# Engineering a nanobody against a Nitrospirales SET domain-containing protein

The target is a SET domain-containing protein from Nitrospirales, possibly a single domain of it: MEVKPSAIEGRGLFTKVTLRPRQKIGEYEGERITQREGRRRAKSQKWIAIVEVNNGKAIDGAEETTGFRFINHSCTPNTFMRIIGERAEFYALHPIKSGTELTLDYGDSHHNGELPCTCQTPNCRRFI

The starting nanobody, numbered sequentially rather than by an antibody scheme, is: EVQLVESGGGLVQAGGSLRLSCVASGITFINRYMAWYRQPPGNERDWVATIGRGGTYYADSVKGRFTVSRDNAKNTLYLQMNSLEPEDTATYYCWDVYEDIWGQGTLVTVSS

Co-folded model of the target and the binder:
């Protein structure tokens, strides 16, 4: 994975290898906190890097080094995210060639399939 | 609970057509990413097609012959298969991206 300038917005996350459909790409890494603590931190952040997971927990990716906080939104994404317990995992939606920017439909990050599409930043999850 | 039920498979001669259906229950279809996979006899499960919010995607081996679609009101995913070849013989599965669940599969056999 590599973080580079993006044609979509700001910086983006790019794959350095060809990815197969359903291939696990990685996980959202960061400080393991409660959802309550995550919401409190989000009030002071210009760019929110917090992902809510199950069991009242969240992951604060402000200092993560894997680059997943830089995945940009696309209405025609090539990745999807699953929340599995207290983990957030990223997968290829279809084949992805080496060098391609990875994208996510931010509306698809909700557990229950309800999808208000109001995200204004790459990492903002205001409805979680 | 989420359930997926495939149907519409059968025996067809090369050059023929079939339409597969996948009926979902326990989920709301709109804006969900869903996919078709197939498992040829003795082989691994291969990706066929994906449908999502912004469009459709196809494996190179089926482009131009297969069309994925859905009816959100009926919670039904479709795969229209035209110009079938013996190499298309497989058990076809639908797959829900978010729940990571599969249906039971429907067998398609294409004879020469």
């Amino acid at each position: 994975m590599e973080v580079k300038p993006s044609a979509i917005e700001g910086r983006g996350l790019f794959t350095k290898v060809t990815l197969r459909p359903r291939q696990k790409i990685g996980e959202y890494e960061g400080e393991r906190i409660t959802q309550r603590e995550g919401r409190r931190r989000a009030k002071s952040q210009k760019w929110i890097a917090i992902v809510e997971v199950n069991n009242g927990k969240a992951i604060d990716g402000a200092e993560e080094t894997t680059g997943f906080r830089f995945i940009n939104h696309s209405c025609t994404p090539n990745t999807f995210m699953r929340i599995i317990g207290e983990r957030a995992e990223f997968y290829a939606l279809h084949p992805i060639k080496s060098g391609t920017e990875l994208t996510l439909d931010y509306g698809d990050s909700h557990h229950n399939g309800e999808l208000p599409c109001t995200c204004q930043t790459p990492n903002c999850r205001r409805f979680i | 609970e989420v359930q997926l039920v495939e149907s519409g498979g059968g025996l067809v001669q090369a050059g023929g057509s079939l339409r597969l259906s996948c009926v979902a229950s326990g989920i709301t279809f709109i804006n969900r990413y869903m996919a078709w996979y197939r498992q040829p006899p003795g082989n691994e499960r291969d990706w066929v097609a994906t449908i999502g919010r912004g469009g459709t995607y196809y494996a190179d081996s089926v482009k131009g012959r297969f069309t994925v679609s859905r009816d959100n009101a009926k919670n039904t995913l479709y795969l229209q298969m035209n110009s079938l070849e013996p190499e298309d013989t497989a058990t076809y599965y639908c797959w829900d991206v978010y729940e990571d669940i599969w249906g039971q599969g429907t067998l398609v056999t294409v004879s020469s």

Every structure and outcome here comes from computer prediction, and none is measured in the laboratory.

## CDR2 and its CDR1 neighbour

The first mutant carries G54->R in the binder's CDR2, where the glycine only grazes target C75 and T76. For predicted binding, the swap is inconsequential. The arginine rests against target C75, apparently to little advantage, and the starting design is retained.

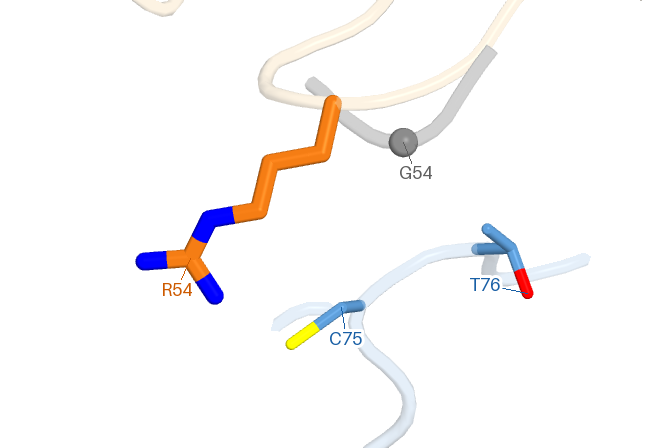
G54->R beside target C75 and T76, with the old side chain in gray, the new one in orange and target residues in blue. Dashes in these pictures mark polar contacts in a single prediction; some don't hold up in repeat predictions, and the text doesn't count them.

Next, T50->A shortens a CDR2 threonine that lies against target L93. With this swap applied, binding is expected to be maintained. The alanine has no lasting contact, and the binder also loses the Y33 hydrogen bond and R53 packing with target D105. The contacts do not explain why these losses cost so little. T50 stays.

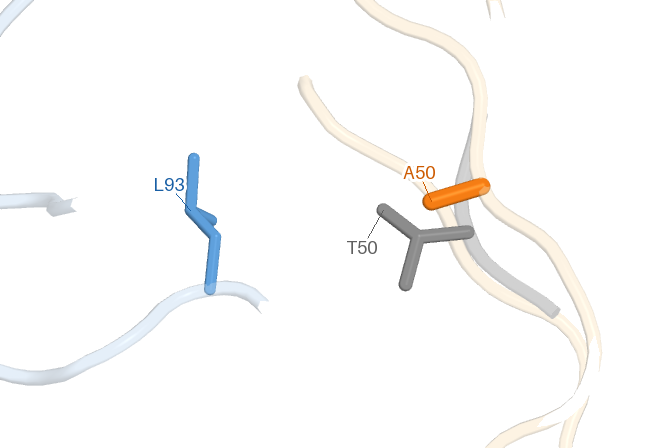
T50->A beside target L93.

G52->T adds a side chain at a CDR2 position that has no regular contact with the target. Once it is introduced, the nanobody is predicted to be a tighter binder. The threonine brushes target L93, while binder Y98 gains packing with target F80 and binder R53 loses its packing with target D105. So light a touch suggests an indirect benefit, perhaps in how the loop sits. This mutant becomes the best design so far.

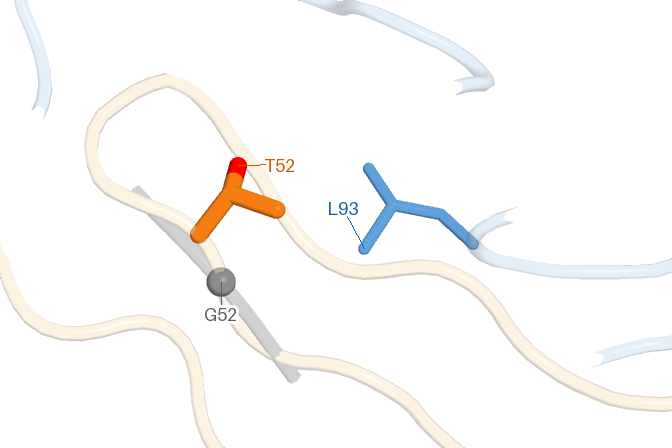
G52->T beside target L93.

R53->H replaces the CDR2 arginine that forms a salt bridge with target D105. Modelled affinity is lower than for the best design so far. Histidine, shorter and mostly uncharged, hardly reaches the aspartate, so the loss of the charge pair is the likely cause. R53 is kept.

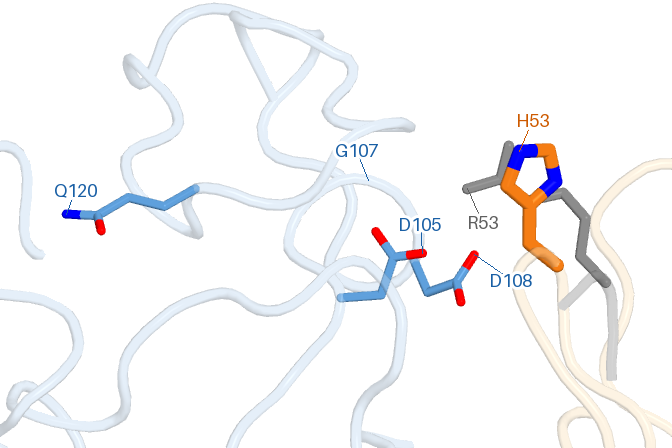
R53->H with target D105, G107, D108 and Q120.

The next mutant combines Y33->W in CDR1 with G54->R. The tyrosine lies against target P77, L93 and D105 and hydrogen bonds to that aspartate, while the glycine skims target C75 and T76. Following these swaps, the target is predicted to be bound far worse than by the best design so far. No reliable bound arrangement emerges, so there are no new contacts to read. The larger ring may not fit, but neither swap is tested alone on this design. Both are dropped.

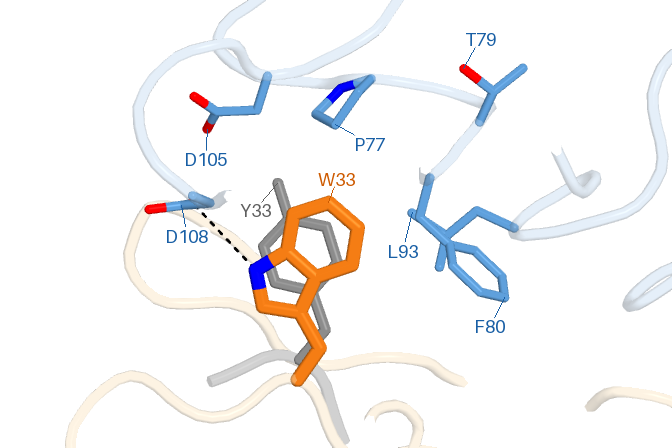
Y33->W with target P77, T79, F80, L93, D105 and D108.

R53->L puts a hydrophobic side chain in place of the arginine paired with target D105. For predicted binding, the swap is very harmful, and the binder cannot be placed on the target with confidence. Leucine, like histidine, lacks arginine's reach and steady positive charge, which suggests that this acidic spot needs a charged partner. The arginine remains.

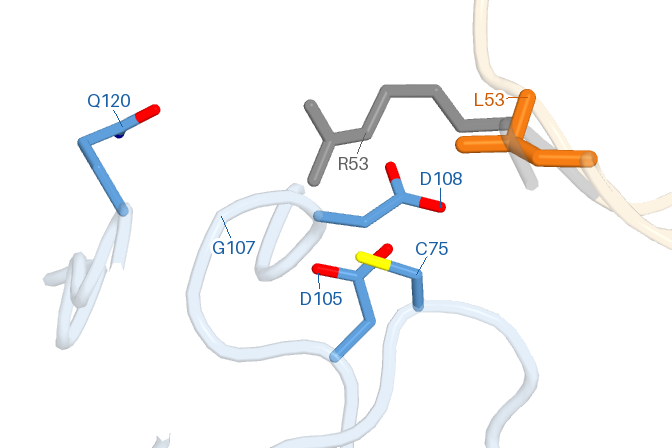
R53->L with target C75, D105, G107, D108 and Q120.

## Around the target loop from C75 to P77

Y57->L removes a CDR2 ring that rests on target T76 and H94. With the swap applied, binding is expected to be enhanced. Leucine touches target T76, P77 and H94 only lightly, but binder T52 now hydrogen bonds to the backbone of target C75 and presses against target P77. The smaller side chain probably lets CDR2 settle closer to this loop. L57 joins T52 in the best design so far.

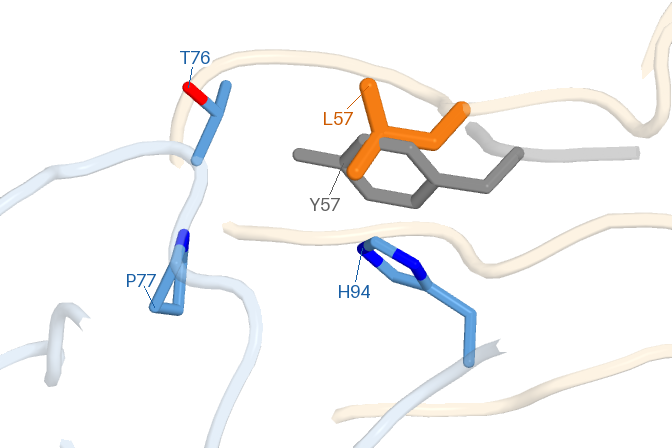
Y57->L with target T76, P77 and H94.

G54->R is now made on a design in which the glycine shares a backbone-to-backbone hydrogen bond with target C75. Once it is introduced, the nanobody is predicted to be a much weaker binder. The arginine merely grazes that cysteine and the hydrogen bond is gone, although binder T50 gains packing with target L93 and binder D100 a salt bridge with target R22. A swap that is neutral in the starting design is costly here, probably because CDR2 now has a close fit to lose. G54 stays.

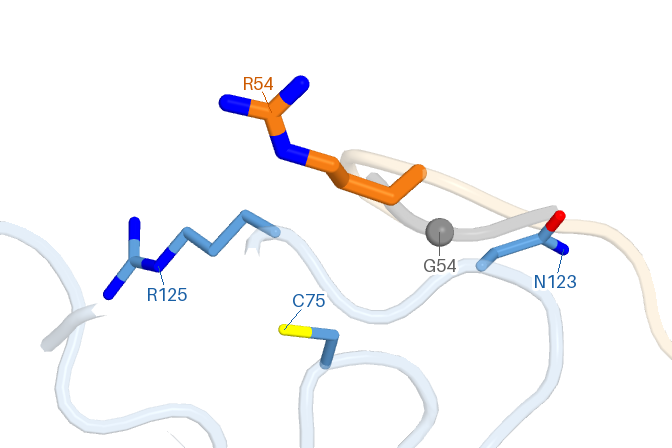
G54->R with target C75, N123 and R125, the old binder superimposed on the new pose.

Y33->E exchanges the CDR1 tyrosine, which covers target P77, L93 and D105 and hydrogen bonds to the last, for an acid. Computed affinity is lower than for the best design so far. The glutamate sits near the like charges of target D105 and D108. Repulsion and lost ring packing probably outweigh a new hydrogen bond from binder Y98 to the backbone of target D108. The swap is discarded.

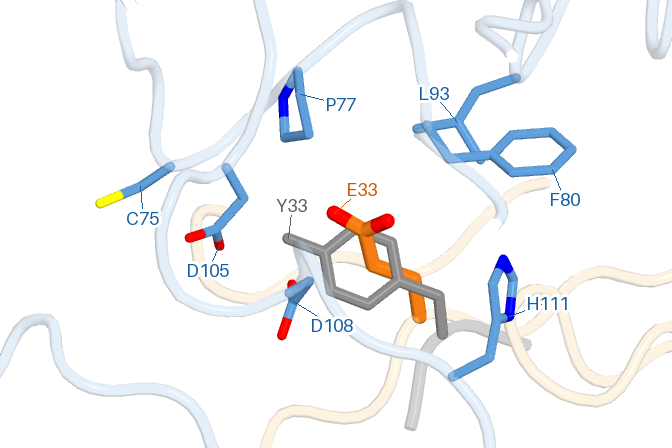
Y33->E with target C75, P77, F80, L93, D105, D108 and H111.

## CDR contacts from target R82 to H94

I30->R in CDR1 comes together with D100->Q in CDR3. The isoleucine has no lasting target contact, and the aspartate lies against target R82. Following these swaps, the target is expected to be bound better than by the best design so far.

Binder R30 remains out of regular contact, while Q100 keeps the packing with target R82 and adds a hydrogen bond to it. Further hydrogen bonds link binder Y37 to target R22, binder T50 to the backbone of target L93, and the backbone of binder Y98 to target R82. Binder Y33 and W95 lose packing with target D105 and F80, respectively. The richer polar network may explain the gain, though neither swap can be credited alone. Both are carried forward.

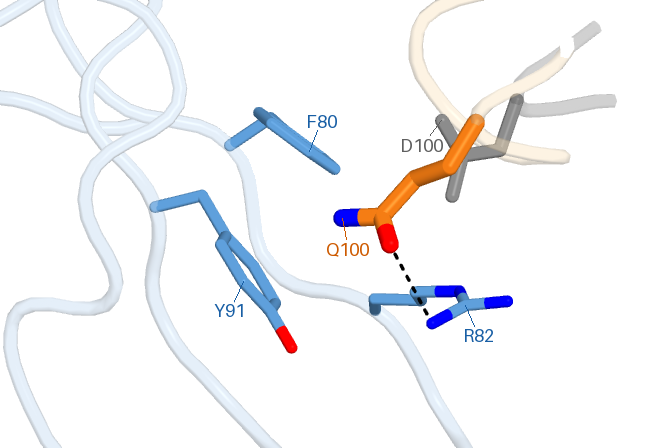
D100->Q with target F80, R82 and Y91.

The next mutant pairs Y33->T with L57->F. The tyrosine rests on target P77 and L93 and hydrogen bonds to target D105, while the leucine skims target T76, P77 and H94. For predicted binding, the pair is harmful. Threonine retains only the contact with target L93, and phenylalanine lies against target T76 and H94. Despite some new packing elsewhere, the recently gained hydrogen bonds of binder T50 and Y98 disappear. Either removing the ring at 33 or restoring one at 57 could be responsible, and neither swap is kept.

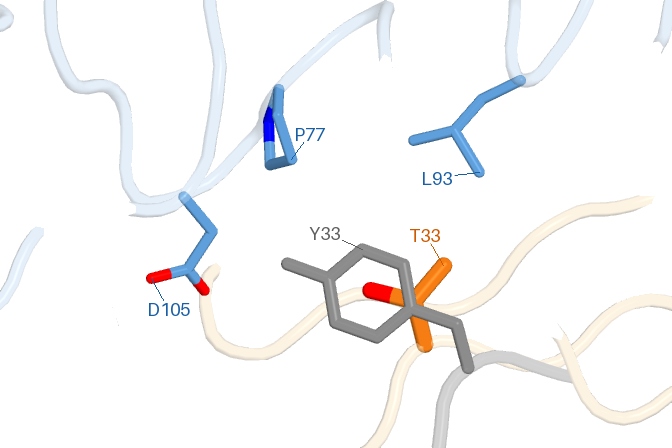
Y33->T with target P77, L93 and D105.

## CDR3 against target R22, F80 and R82

Q100->M replaces the glutamine that both leans on and hydrogen bonds to target R82. With this swap applied, modelled binding is maintained. Methionine lies along target R82 and Y91, so extra nonpolar contact may make up for the missing hydrogen bond. Binder Y33 regains packing with target D105, while binder T50 loses its hydrogen bond and binder Y98 its packing with target R82. With no clear gain, Q100 stays.

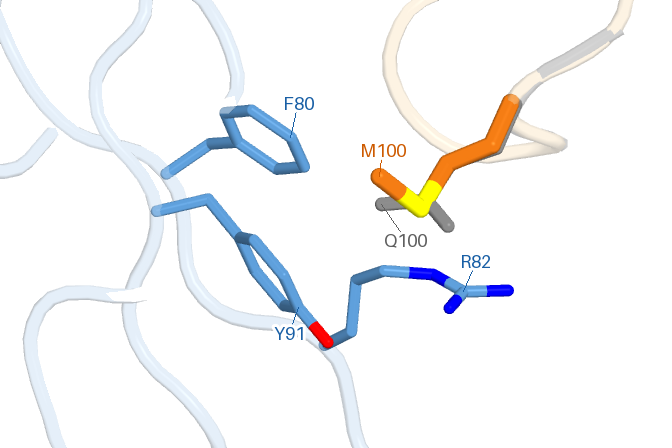
Q100->M with target F80, R82 and Y91, the old binder superimposed on the new pose.

Q100->I exchanges the same partner of target R82 for another nonpolar residue. Once it is introduced, the nanobody is predicted to be a much weaker binder. Isoleucine still meets the arginine, but without a hydrogen bond, and binder Y98 again loses its packing there. Because methionine is tolerated, lost polarity is an insufficient explanation. The short, beta-branched isoleucine may lack the reach and flexibility to compensate, and it is not adopted.

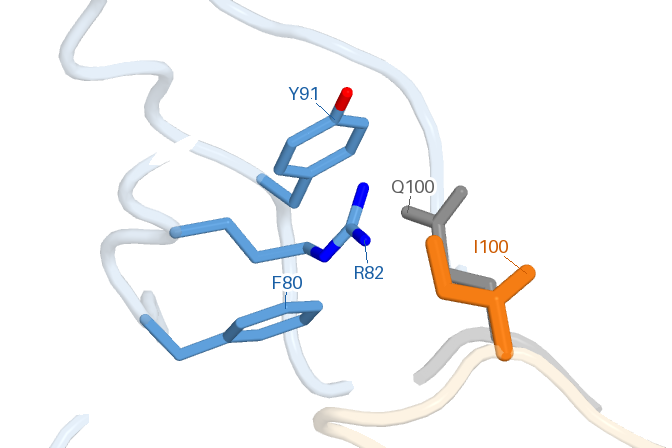
Q100->I with target F80, R82 and Y91.

V97->I is combined with Q100->D. The valine sits on target F80 and L93, and the glutamine is hydrogen bonded to target R82. Computed affinity is far lower than for the best design so far. Isoleucine keeps the valine's partners, and aspartate forms salt bridges with target R22 and R82. However, the hydrogen bonds of binder Y37, T50 and Y98 that arrived with R30 and Q100 are lost. New salt bridges apparently need not repay a disrupted network, although the two swaps cannot be separated. Both are dropped.

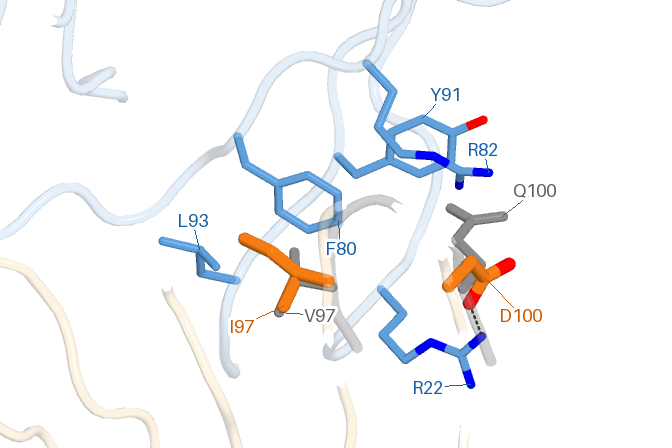
V97->I and Q100->D with target R22, F80, R82, Y91 and L93.

W95->Q replaces the CDR3 tryptophan that lies against target R22. For predicted binding, the swap is very harmful. Glutamine scarcely reaches the arginine, and binder T50 and Q100 lose their hydrogen bonds to target L93 and R82, respectively. A broad aromatic face suits an arginine side chain, and here it probably also braces the neighbouring contacts. W95 is retained.

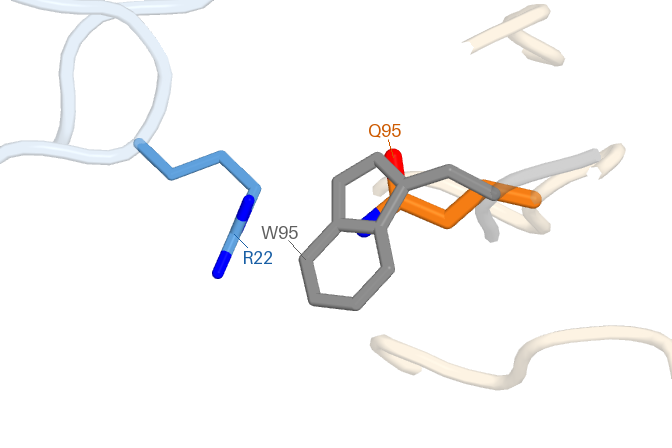
W95->Q beside target R22.

V97->W and Y98->W enlarge adjacent CDR3 residues. The valine contacts target F80 and L93. The tyrosine rests on target R82, hydrogen bonds to it through its own backbone, and also bonds to the backbone of target I83. With both swaps applied, binding is expected to be reduced.

Binder W97 spreads over target R22, F80, Y91, A92 and L93, while binder W98 meets target F80 without the tyrosine's hydrogen bonds. Binder Y33 and T52 lose their packing with target P77, and Y33 its bond to target D105. The added bulk may shift the other loops out of place, so broader local contact need not mean a better interface. Neither swap is kept.

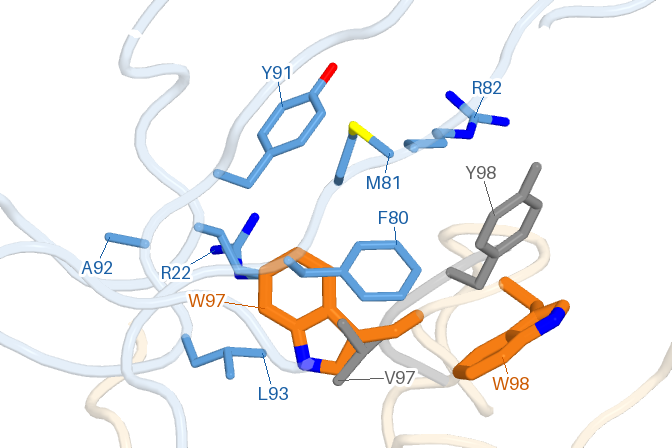
V97->W and Y98->W with target R22, F80, M81, R82, Y91, A92 and L93.

## The CDR1 and CDR2 side

L57->Y returns the original tyrosine to a position where leucine lightly touches target T76, P77 and H94. Once it is introduced, the nanobody is predicted to be a much weaker binder. The tyrosine lies against target T76 and H94 and hydrogen bonds to the backbone of target T76 and P77. Binder R53 gains a bond to the backbone of target G107, but binder Y33 loses its bond to target D105. The ring may make its own contacts at the expense of the overall fit, consistent with the earlier gain from removing it. L57 stays.

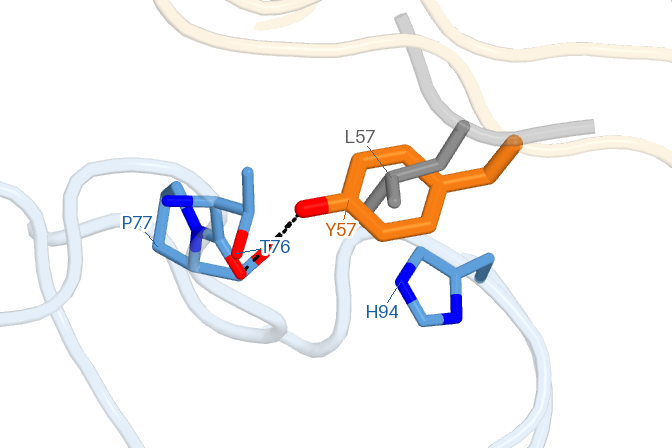
L57->Y with target T76, P77 and H94.

Y33->L is paired with G54->Q. The tyrosine covers target P77 and L93 and bonds to target D105, while the glycine's backbone bonds to that of target C75. Modelled affinity is far lower than for the best design so far. Glutamine preserves the backbone bond and adds packing with the cysteine, but leucine holds only target P77. Binder T50 and Q100 also lose their hydrogen bonds. The missing tyrosine contacts are a plausible cause, though the glutamine may contribute. Both swaps are discarded.

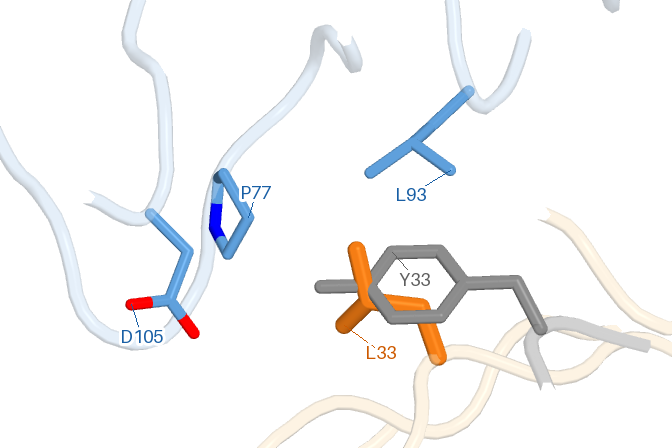
Y33->L with target P77, L93 and D105.

## The CDR3 face opposite target R22

W95->Q and V97->W together move a tryptophan along CDR3. Beforehand, W95 rests on target R22, and V97 on target F80 and L93. Following these swaps, the target is predicted to be bound far worse than by the best design so far. Binder Q95 makes no lasting contact, while binder W97 reaches target R22, F80, Y91, A92 and L93. Binder Y37 loses its packing with target P21 and its hydrogen bond to target R22, and binder Y98 its packing with target R82. A tryptophan at 97 apparently cannot stand in for the one at 95, and neither swap is kept.

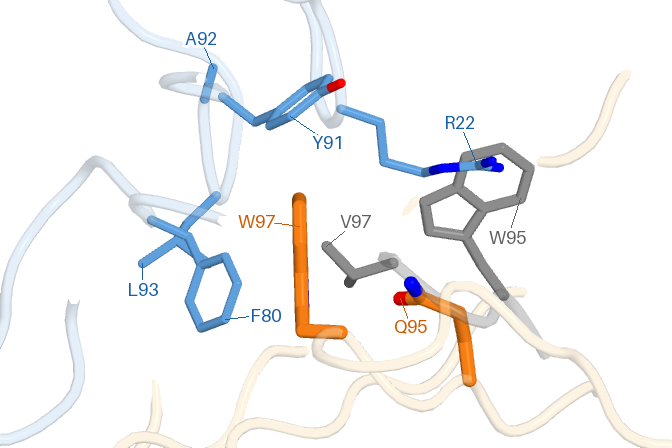
W95->Q and V97->W with target R22, F80, Y91, A92 and L93.

## The whole interface

The best design overall carries I30->R, G52->T, Y57->L and D100->Q. It is predicted to bind far better than the starting nanobody, and its interface is modelled with confidence.

Its sequence is: EVQLVESGGGLVQAGGSLRLSCVASGITFRNRYMAWYRQPPGNERDWVATITRGGTLYADSVKGRFTVSRDNAKNTLYLQMNSLEPEDTATYYCWDVYEQIWGQGTLVTVSS

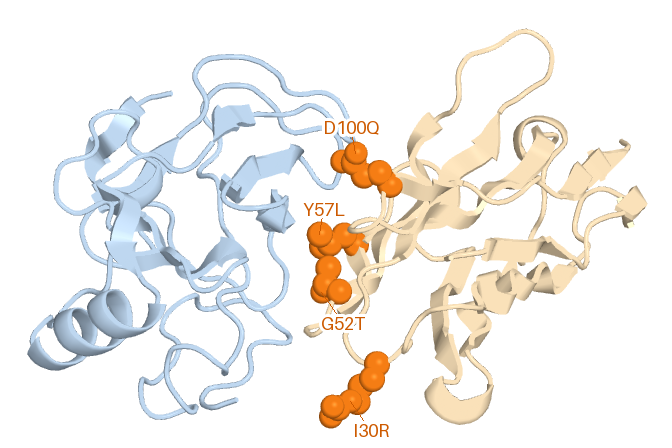
The whole final complex, with the target in pale blue, the binder in pale orange and the side chains that differ from the start as orange spheres.

Around target D105, the predictions favor a tyrosine at binder position 33, which bonds to the aspartate while covering target P77 and L93, and an arginine at 53 to supply the opposite charge. Along target C75 to P77, they favor a compact CDR2, with threonine at 52, glycine at 54 and leucine at 57.

Around target R22, they favor tryptophan at binder position 95, accompanied by framework Y37 and W102. Framework W47 covers target P21, H94 and P95, although none of these framework residues is tested by a swap. Binder V97 sits on target F80 and L93, and binder Y98 engages target R82 and I83, but both are varied only in double mutants. Opposite target R82, binder position 100 does best with a flexible, uncharged side chain such as glutamine or methionine.

The predictions argue against an acid at binder position 33, loss of the positive charge at 53, arginine at 54 once CDR2 fits closely, tyrosine at 57, glutamine at 95, paired tryptophans at 97 and 98, and isoleucine at 100. Above all, they favor side chains that let the loops fit the target together over those that merely add contacts of their own.